# Nanobody mutations against a Planctomycetota acyl carrier protein

The target is an acyl carrier protein from Planctomycetota.

Target sequence: MKNPLVIEQELLEFVSQNADYTGEMDKTVDLIDESILDSLLVTDLALFIESSYGVTLGVGDISPGKMRSVERIAQLVCTKLEKAAKAA

Starting nanobody (numbered sequentially along the chain): QVQLAETGGGLVQPGGARTLSCAASESVLSSYFLGWYRQAPGKPRELVAEILGDDFIFYGDSLKGRFTISRDNAANTVNLQMNNLAPEDTALYYCNALRLGGARRYDYWGQGTQVTVSS

Predicted structure:
């Protein structure tokens, strides 16, 4: 049971390290309006999430609404972790 | 294995328009990311457009809003509308389907369709 705040911080660190962004990155920065997300970052993030948390993001999970900020990406990951725990 | 077939290529005049279509042999919209790439002679293959999910779309930097990717769920196709074509758009255009799984990338490519913009 990984802490949601820890997951959020780890996602923030991943995006910060892999984004070409000169502003201050926090969990609420609009990753789409700031042109931070590109095709490579989205797919690398999905692979990082699968490797780190065992969560697979499908096409239906990858949408602007769900990936607009680190905060929302963390919510997506936590929702999928909760569903996986209940299916066990 | 996903089979991809591109159509719509050919010779076009400068300033012209063309729509490319890519048909998949099976439904891929719920399981695959779909895109268009191109390769001109002597150049590396480059991203033209990619759809990740329903509305998450990326375009290559060199296209300057002239190209539009769209998906037709009923037809199981992905389309590329190209406008204001110039000789530098001459290339072999490829459809791509990408699946992620087991922390790996799996790419599938069509054979390509040639677009040639005359001078």
């Amino acid at each position: 049971m990984k802490n949601p705040l820890v997951i959020e911080q780890e996602l923030l660190e991943f995006v910060s390290q892999n984004a070409d962004y000169t502003g201050e990155m926090d969990k609420t920065v609009d990753l789409i309006d700031e042109s931070i997300l590109d095709s490579l970052l989205v797919t690398d993030l999905a692979l990082f999430i699968e490797s780190s948390y065992g969560v697979t993001l499908g096409v239906g999970d990858i949408s602007p609404g769900k990936m607009r900020s680190v905060e929302r990406i963390a919510q997506l990951v936590c929702t999928k972790l909760e569903k996986a725990a209940k299916a066990a | 294995q996903v089979q991809l077939a591109e159509t719509g290529g050919g010779l076009v005049q400068p300033g012209g328009a063309r729509t490319l279509s890519c048909a998949a042999s099976e439904s891929v919209l719920s399981s695959y990311f779909l895109g268009w790439y191109r390769q001109a002679p002597g150049k590396p293959r480059e991203l033209v457009a990619e759809i990740l999910g329903d509305d998450f779309i990326f375009y290559g930097d060199s296209l300057k809003g002239r190209f539009t990717i769209s998906r037709d769920n009923a037809a199981n196709t992905v389309n590329l509308q190209m406008n204001n074509l110039a000789p530098e758009d001459t290339a072999l255009y490829y459809c791509n389907a990408l699946r992620l799984g087991g922390a790996r990338r799996y790419d599938y490519w069509g054979q390509g369709t040639q677009v040639t913009v005359s001078s």

All structures and binding effects here come from computational prediction, and none has been measured.

## The CDR2 aromatic patch and the CDR3 tip

The F56R/G102R variant is predicted to engage the target far less strongly than the starting design, our baseline. Binder Phe56 in CDR2 sits against a mostly hydrophobic patch of the target: Ile32, Leu37, Val42, Ile62, Ser63, Pro64 and Met67. In CDR3, the backbone of Gly102 hydrogen bonds to target Glu50. With both arginines, the model finds no reliable pose. Burying a charge in that patch is probably costly, though the Gly102 mutation may contribute too.

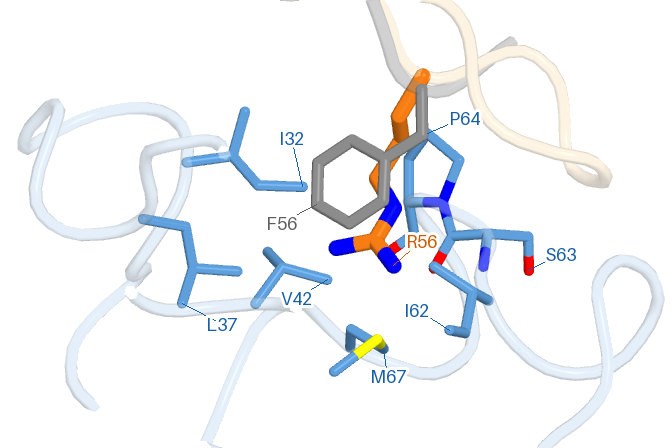
F56R laid onto the baseline pose near target Ile32, Leu37, Val42, Ile62 and Met67, with the old side chain gray, the new one orange and target residues blue. Dashes in these pictures mark polar contacts in a single prediction; a bond that most other predictions lack is treated as absent in the text.

The predicted outcome of L29D/L100P/A103G is a loss of binding. Binder Leu29 in CDR1 has no stable target contact, while in CDR3 Leu100 rests on target Leu47 and the Ala103 backbone hydrogen bonds to target Glu50. The variant cannot be placed with confidence. Proline restricts the backbone and removes an amide hydrogen, so it may distort CDR3, but the mutations are not separated here.

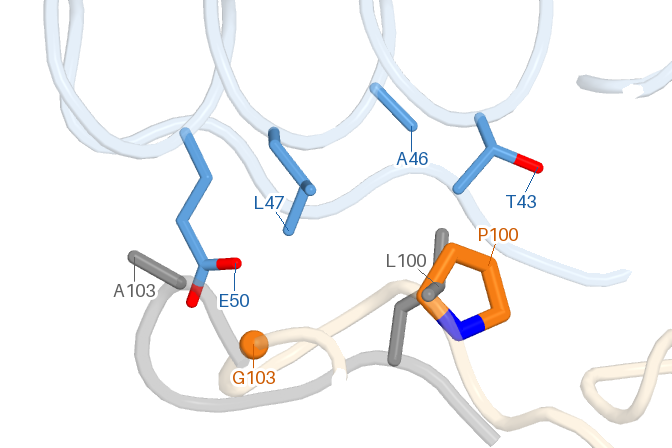
L100P and A103G beside target Thr43, Ala46, Leu47 and Glu50.

Against the target, the S31D/I57T/A103G variant is predicted to perform better than the baseline, and it becomes the new baseline. Binder position 31 only grazes target Val59 as either serine or aspartate, and position 57 has no stable contact either way. Gly103 gives up alanine's backbone hydrogen bond and just brushes target Leu47 and Glu50.

Elsewhere, binder Leu52 gains contact with target Ser39 and Leu100 with target Thr43, while Phe58 loses target Val42. The benefit may come from how the loops settle, and no single mutation can take the credit. A103G also appeared in the previous variant, which shows how little a combined result says about one member.

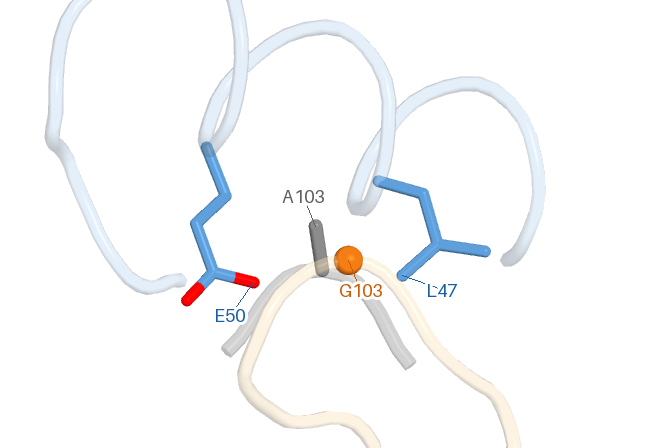
A103G beside target Leu47 and Glu50.

## Position 100 and the edge of CDR1

Relative to the baseline, L100M probably binds worse, according to the model. Binder Leu100 lies against Thr43 and Leu47 on a target helix. Methionine keeps both and also reaches Ala46, so the contacts don't explain the loss. One possibility is that a flexible, unbranched chain costs more to hold in place than the extra contact repays.

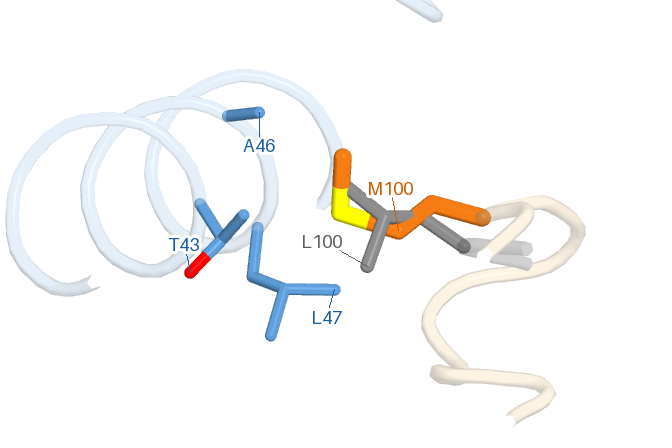
L100M with target Thr43, Ala46 and Leu47.

Let's talk about S30D. It hurts predicted binding. Binder position 30 in CDR1 makes only glancing contact with target Val59 before and after, but Phe56 loses its contact with target Val42. That suggests an indirect effect on how the binder sits. The target is acidic, yet charge repulsion is an incomplete explanation, since the baseline carries an aspartate right next door at position 31.

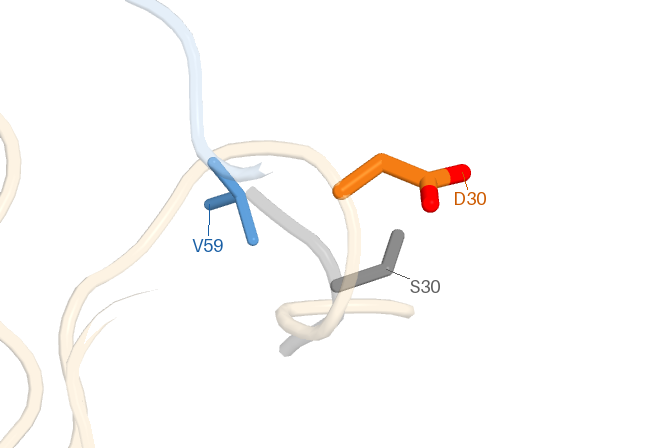
S30D near target Val59.

## Hydrophobic contacts across the three loops

The F56M/L100F variant shows greatly reduced binding in the prediction. Binder Met56 keeps target Leu37, Ile62, Ser63, Pro64 and Met67, but loses Ile32 and Val42, which the phenyl ring reached. Phe100 meets the same target Thr43 and Leu47 as leucine did. Nearby, binder Arg105 loses its hydrogen bond to target Thr43 and its salt bridge with Asp44. A less completely filled patch and a disturbed CDR3 are both plausible causes.

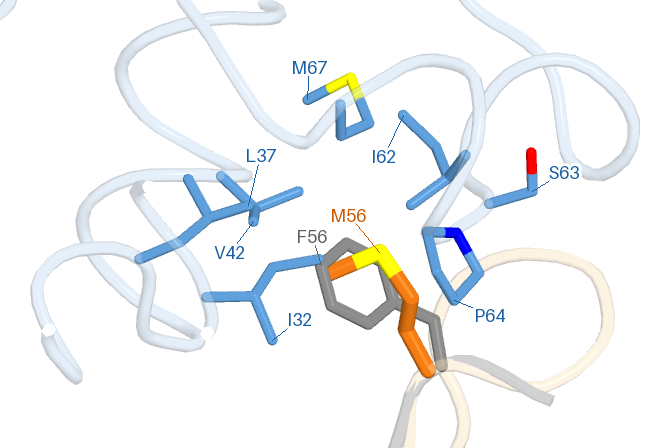
F56M against target Ile32, Leu37, Val42, Ile62, Pro64 and Met67.

The F33W/L52W/G101H variant is expected to engage the target much less strongly than the baseline. Binder Phe33 in CDR1 contacts target Thr43, Val59 and Ile62, Leu52 in CDR2 contacts target Ser39 and Val42, and Gly101 has no stable partner. No trustworthy pose remains after the mutations. Two tryptophans may be too bulky for this part of the interface, although His101 could also matter.

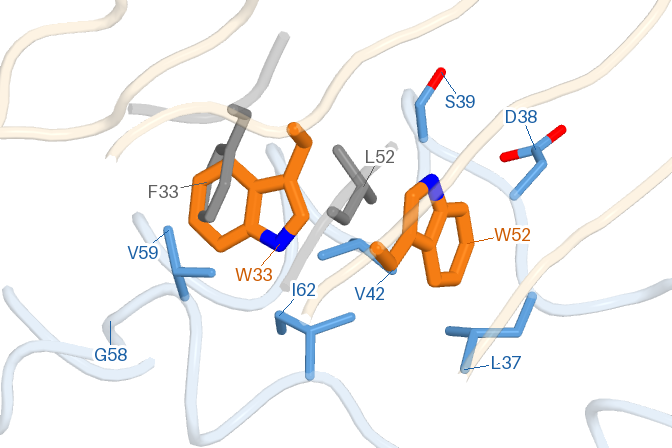
F33W and L52W near target Ser39, Val42, Val59 and Ile62.

The computed outcome of L52N is a large loss of binding. The leucine's contacts with target Ser39 and Val42 give way to a complex that the model cannot settle on. This single mutation is informative because asparagine is close to leucine in size but polar. Its amide probably gives up water without finding good hydrogen-bond partners, which suggests the site needs a hydrophobic side chain.

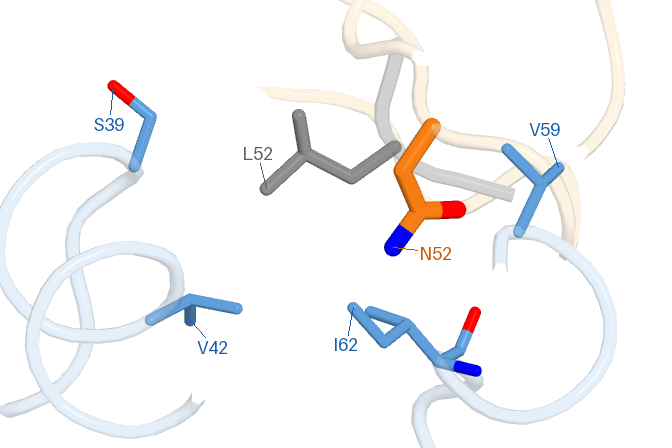
L52N laid onto the baseline pose near target Ser39, Val42, Val59 and Ile62.

## CDR3 and the residues flanking the core

Against the target, the G101Y/R105L variant is modelled as performing far worse than the baseline. Binder Arg105 hydrogen bonds to target Thr43, forms a salt bridge with Asp44 and leans on Leu47, while Gly101 has no lasting contact. The variant's pose is uncertain. Leucine cannot make either polar interaction, and tyrosine may crowd a loop that needs glycine's flexibility.

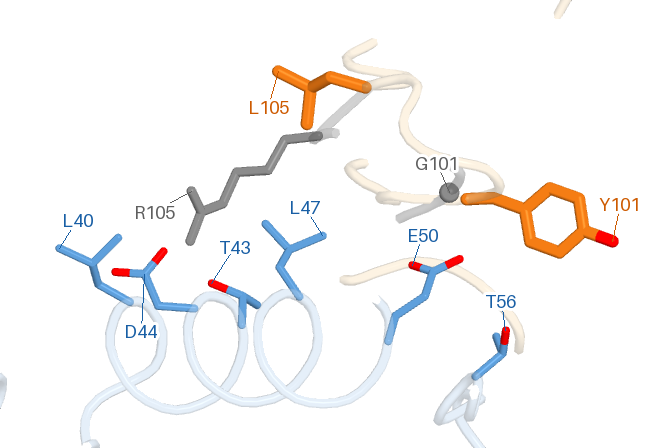
R105L and G101Y laid onto the baseline pose near target Thr43, Asp44, Leu47 and Glu50.

Relative to the baseline, Y32M/F58I/R104P is predicted to bind much worse. Binder Phe58 in CDR2 covers target Leu37, Asp38 and Ser39, whereas Ile58 keeps only Asp38. Position 32 still skims target Val59, and Pro104 loses arginine's faint contact with target Leu47. The whole pose shifts, pulling binder Phe56 off target Val42 and Leu100 off target Thr43 and Leu47. Losing the broad ring at 58 or stiffening CDR3 could each cause such a move.

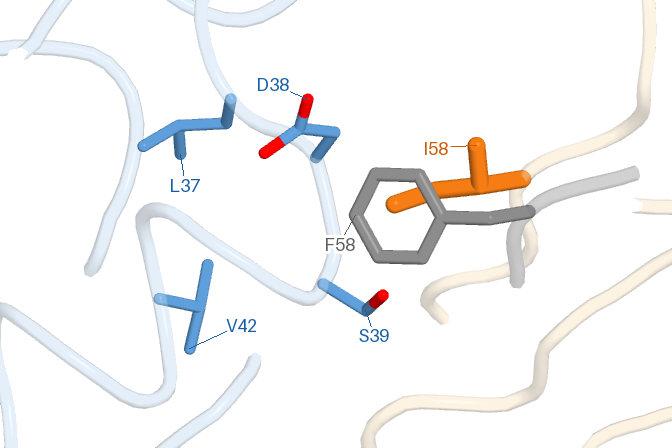
F58I beside target Leu37, Asp38, Ser39 and Val42.

Now take L98F. It helps predicted binding and is carried into the baseline. Binder position 98 in CDR3 hardly reaches target Thr43 with either side chain, so the main changes lie elsewhere. Binder Phe33 trades target Thr43 for Gly58, and Leu52 trades target Ser39 and Val42 for Ile62. Binder Gly53 also gains a backbone-to-backbone hydrogen bond with target Ile62. The larger ring seems to act indirectly, seating CDR1 and CDR2 against the target loop that carries Gly58 and Ile62.

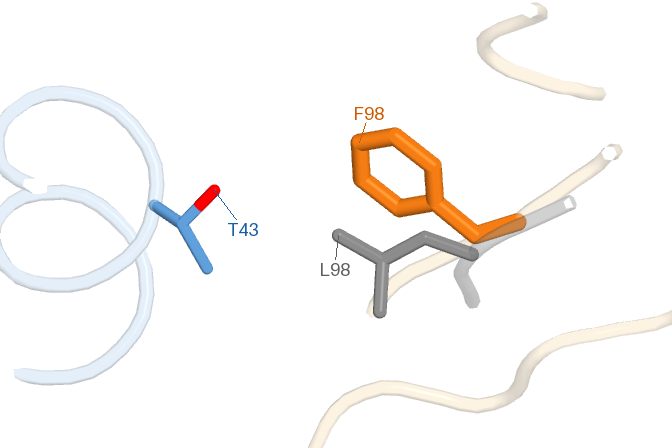
L98F near target Thr43.

## CDR2 and the target loop around Ile62

The G53E/F58Y/L100I variant shows sharply reduced predicted binding. In the baseline, binder Gly53 makes the backbone bond to target Ile62, and Phe58 covers target Leu37, Asp38, Ser39 and Val42. Leu100 now only skirts target residues including Leu47 and Glu50. The variant has no dependable pose. Although F58Y and L100I look conservative, neither is tested alone, and glutamate adds both bulk and charge where the backbones approach closely.

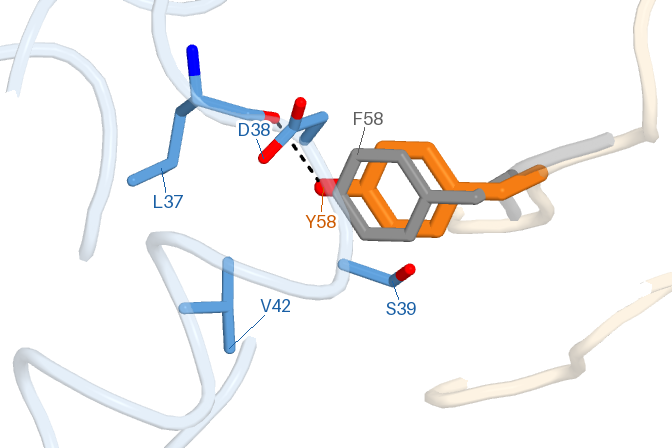
F58Y beside target Leu37, Asp38, Ser39 and Val42.

The D54G/R105K variant is predicted to engage the target more strongly than the baseline, and it takes over that role. Binder Asp54 presses against target Ser63, whereas Gly54 only lightly touches Ser63 and Pro64. Arg105 is by now just grazing target Thr43 and Leu47, and lysine does the same while keeping the positive charge.

In CDR3, binder Leu100 gains contact with target Glu50, and the Gly101 backbone gains a hydrogen bond to it. Removing an acid near an acidic target and freeing the CDR2 turn may both help, but R105K could equally be behind the CDR3 changes.

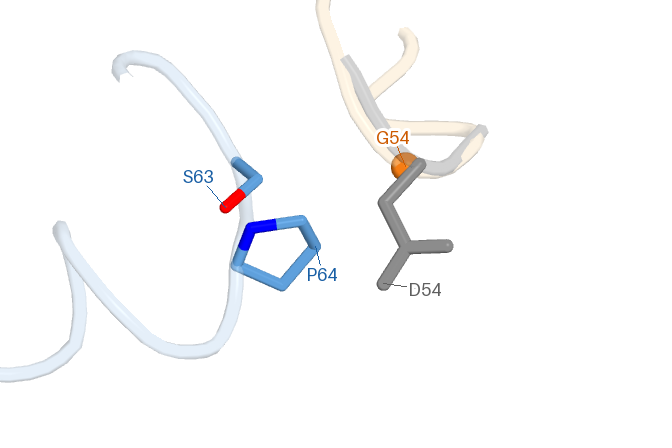
D54G beside target Ser63 and Pro64.

The modelled outcome of L52A/G53N/G102H is a large loss of binding. Each mutation hits a working contact: binder Leu52 against target Ile62, the Gly53 backbone bond to that same residue, and the Gly102 backbone bond to target Glu50. The model no longer places the binder reliably. Alanine likely leaves a gap, while side chains at the two glycines may obstruct the close approach those bonds need.

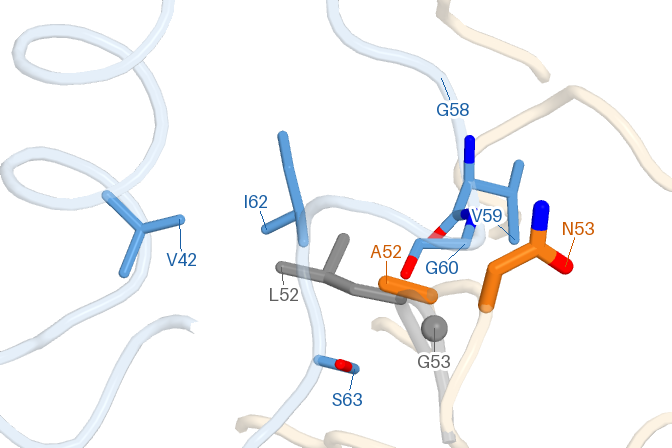
G53N and L52A laid onto the baseline pose near target Val42, Val59, Ile62 and Ser63.

Against the target, the G54Y variant is expected to perform worse than the baseline. Where binder Gly54 brushed target Ser63 and Pro64, tyrosine rests on Val59. Binder Leu52 gains target Val42 and Leu100 gains target Leu47, but Phe58 loses target Leu37 and the bond between Gly53 and target Ile62 disappears. The added hydrophobic contact apparently doesn't make up for disturbing the CDR2 turn.

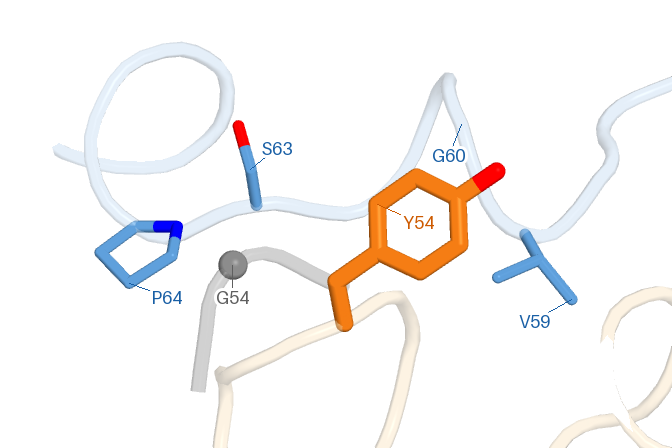
G54Y near target Val59, Gly60, Ser63 and Pro64.

## Around target Glu50, Val59 and Ile62

Relative to the baseline, D31N/L100D probably binds far worse, going by the prediction. Binder Asn31 grazes target Val59 just as aspartate did. Asp100, however, loses leucine's contact with target Glu50 and makes only slight contact with Thr43. Binder Gly101 loses its bond to target Glu50, Phe33 leaves target Gly58, and Phe58 leaves target Val42. Repulsion between Asp100 and the target's Glu50 is a likely cause, though D31N is not ruled out.

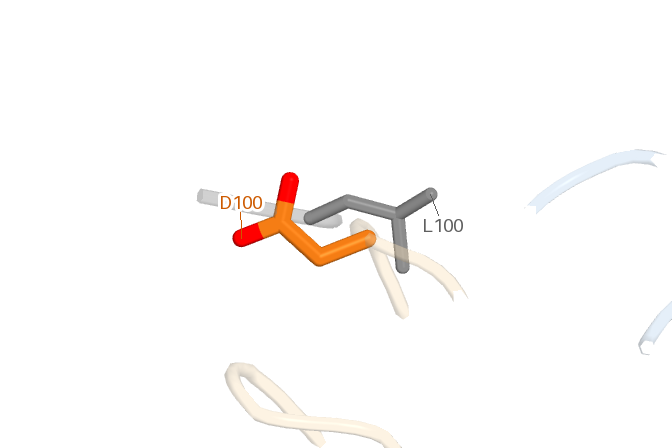
L100D with the old binder laid onto the new pose, where no target residue is close enough to be drawn.

Consider G54I. It hurts computed binding. In place of glycine's light contact with target Ser63 and Pro64, binder Ile54 makes its own backbone bond to target Ile62, while Gly53 loses that bond. Binder Leu52 moves from target Ile62 to Val42, and Leu100 picks up target Leu47. Tyrosine at 54 also cost the Gly53 bond, so bulk here seems to pull CDR2 out of its preferred alignment, even when a substitute bond forms.

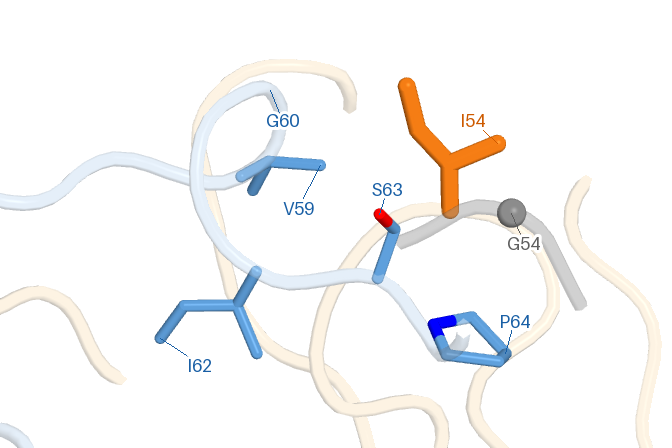
G54I near target Val59, Ile62, Ser63 and Pro64.

The S30P/F33L/L52G variant shows much weaker predicted binding. Binder Phe33 lies across target Gly58, Val59 and Ile62, Leu52 also meets target Ile62, and Ser30 skims target Val59. The variant yields no convincing pose. Shrinking both hydrophobic residues probably strips away much of the packing around Ile62, and proline may reshape CDR1 as well.

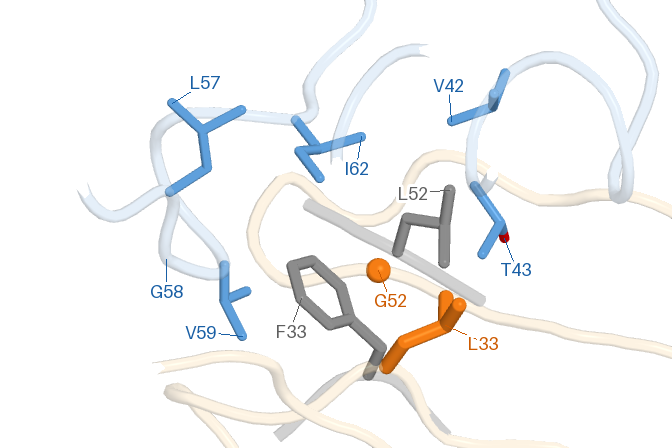
F33L and L52G laid onto the baseline pose near target Val42, Gly58, Val59 and Ile62.

The D31M/G53M/L100Y variant is predicted to engage the target far less strongly than the baseline. Binder Asp31 is marginal at target Val59, but Gly53 bonds to the target Ile62 backbone and Leu100 rests against target Glu50. With these larger side chains, the binder's position becomes uncertain. Crowding at 53 or 100 would fit the other variants that change those positions, without telling us which matters more here.

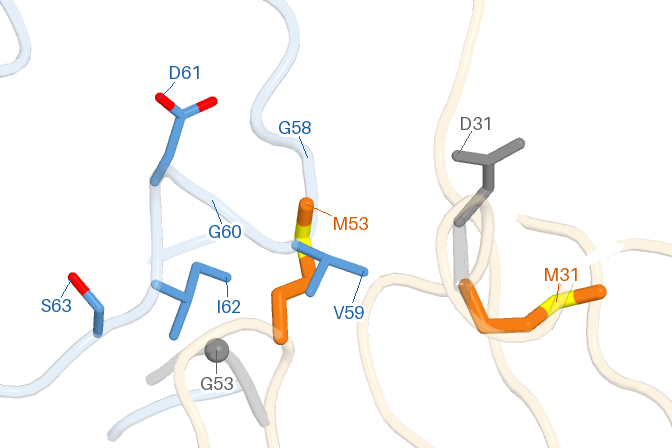
G53M and D31M laid onto the baseline pose near target Gly58, Val59, Asp61 and Ile62.

## What the target wants from a binder

The best design overall carries S31D/D54G/I57T/L98F/A103G/R105K. It is predicted to bind far better than the start, and its interface is modelled with confidence.

Best design: QVQLAETGGGLVQPGGARTLSCAASESVLSDYFLGWYRQAPGKPRELVAEILGGDFTFYGDSLKGRFTISRDNAANTVNLQMNNLAPEDTALYYCNAFRLGGGRKYDYWGQGTQVTVSS

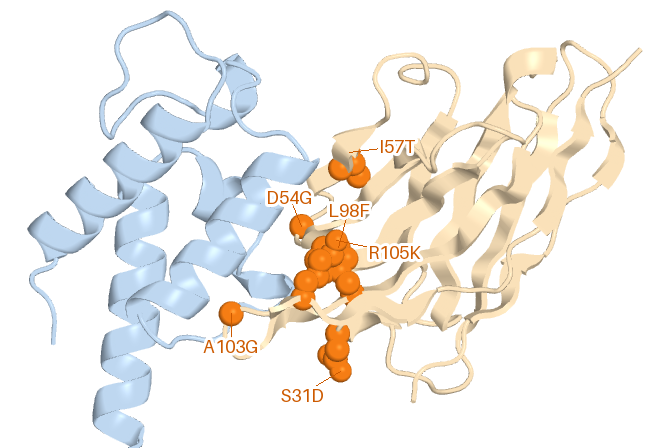
The whole final complex, with the target pale blue, the binder pale orange and the side chains that differ from the start as orange spheres.

The predictions favor a hydrophobic core built from CDR1 and CDR2. Binder Phe56 fills the target patch of Ile32, Leu37, Ile62, Ser63, Pro64 and Met67, while Phe58 covers target Leu37, Asp38, Ser39 and Val42. Binder Phe33 lies on target Gly58, Val59 and Ile62, with Leu52 also against Ile62. Leucine at 52 is supported by a single mutation, whereas these phenylalanines were only replaced in combinations. Phe98 appears to help seat this core indirectly.

Around the core, the predictions favor glycines and backbone hydrogen bonds. Binder Gly53 bonds to target Ile62, with Gly54 beside it. In the final model, the backbones of Gly101, Gly102 and Gly103 all bond to target Glu50, and Leu100 rests against it. The binder's own Glu50 hydrogen bonds to target Ser39, a contact that no mutation tests.

The clearest things to avoid are a polar residue like asparagine at binder position 52, bulk at 54, methionine at 100 and aspartate at 30. Combined variants also argue, less firmly, against charge at 56, an acid at 100, and replacing the glycines at 53, 101 or 102. Extra contact alone does not improve predicted binding here, and the favored mutations seem to work by letting the existing loops sit better on the target.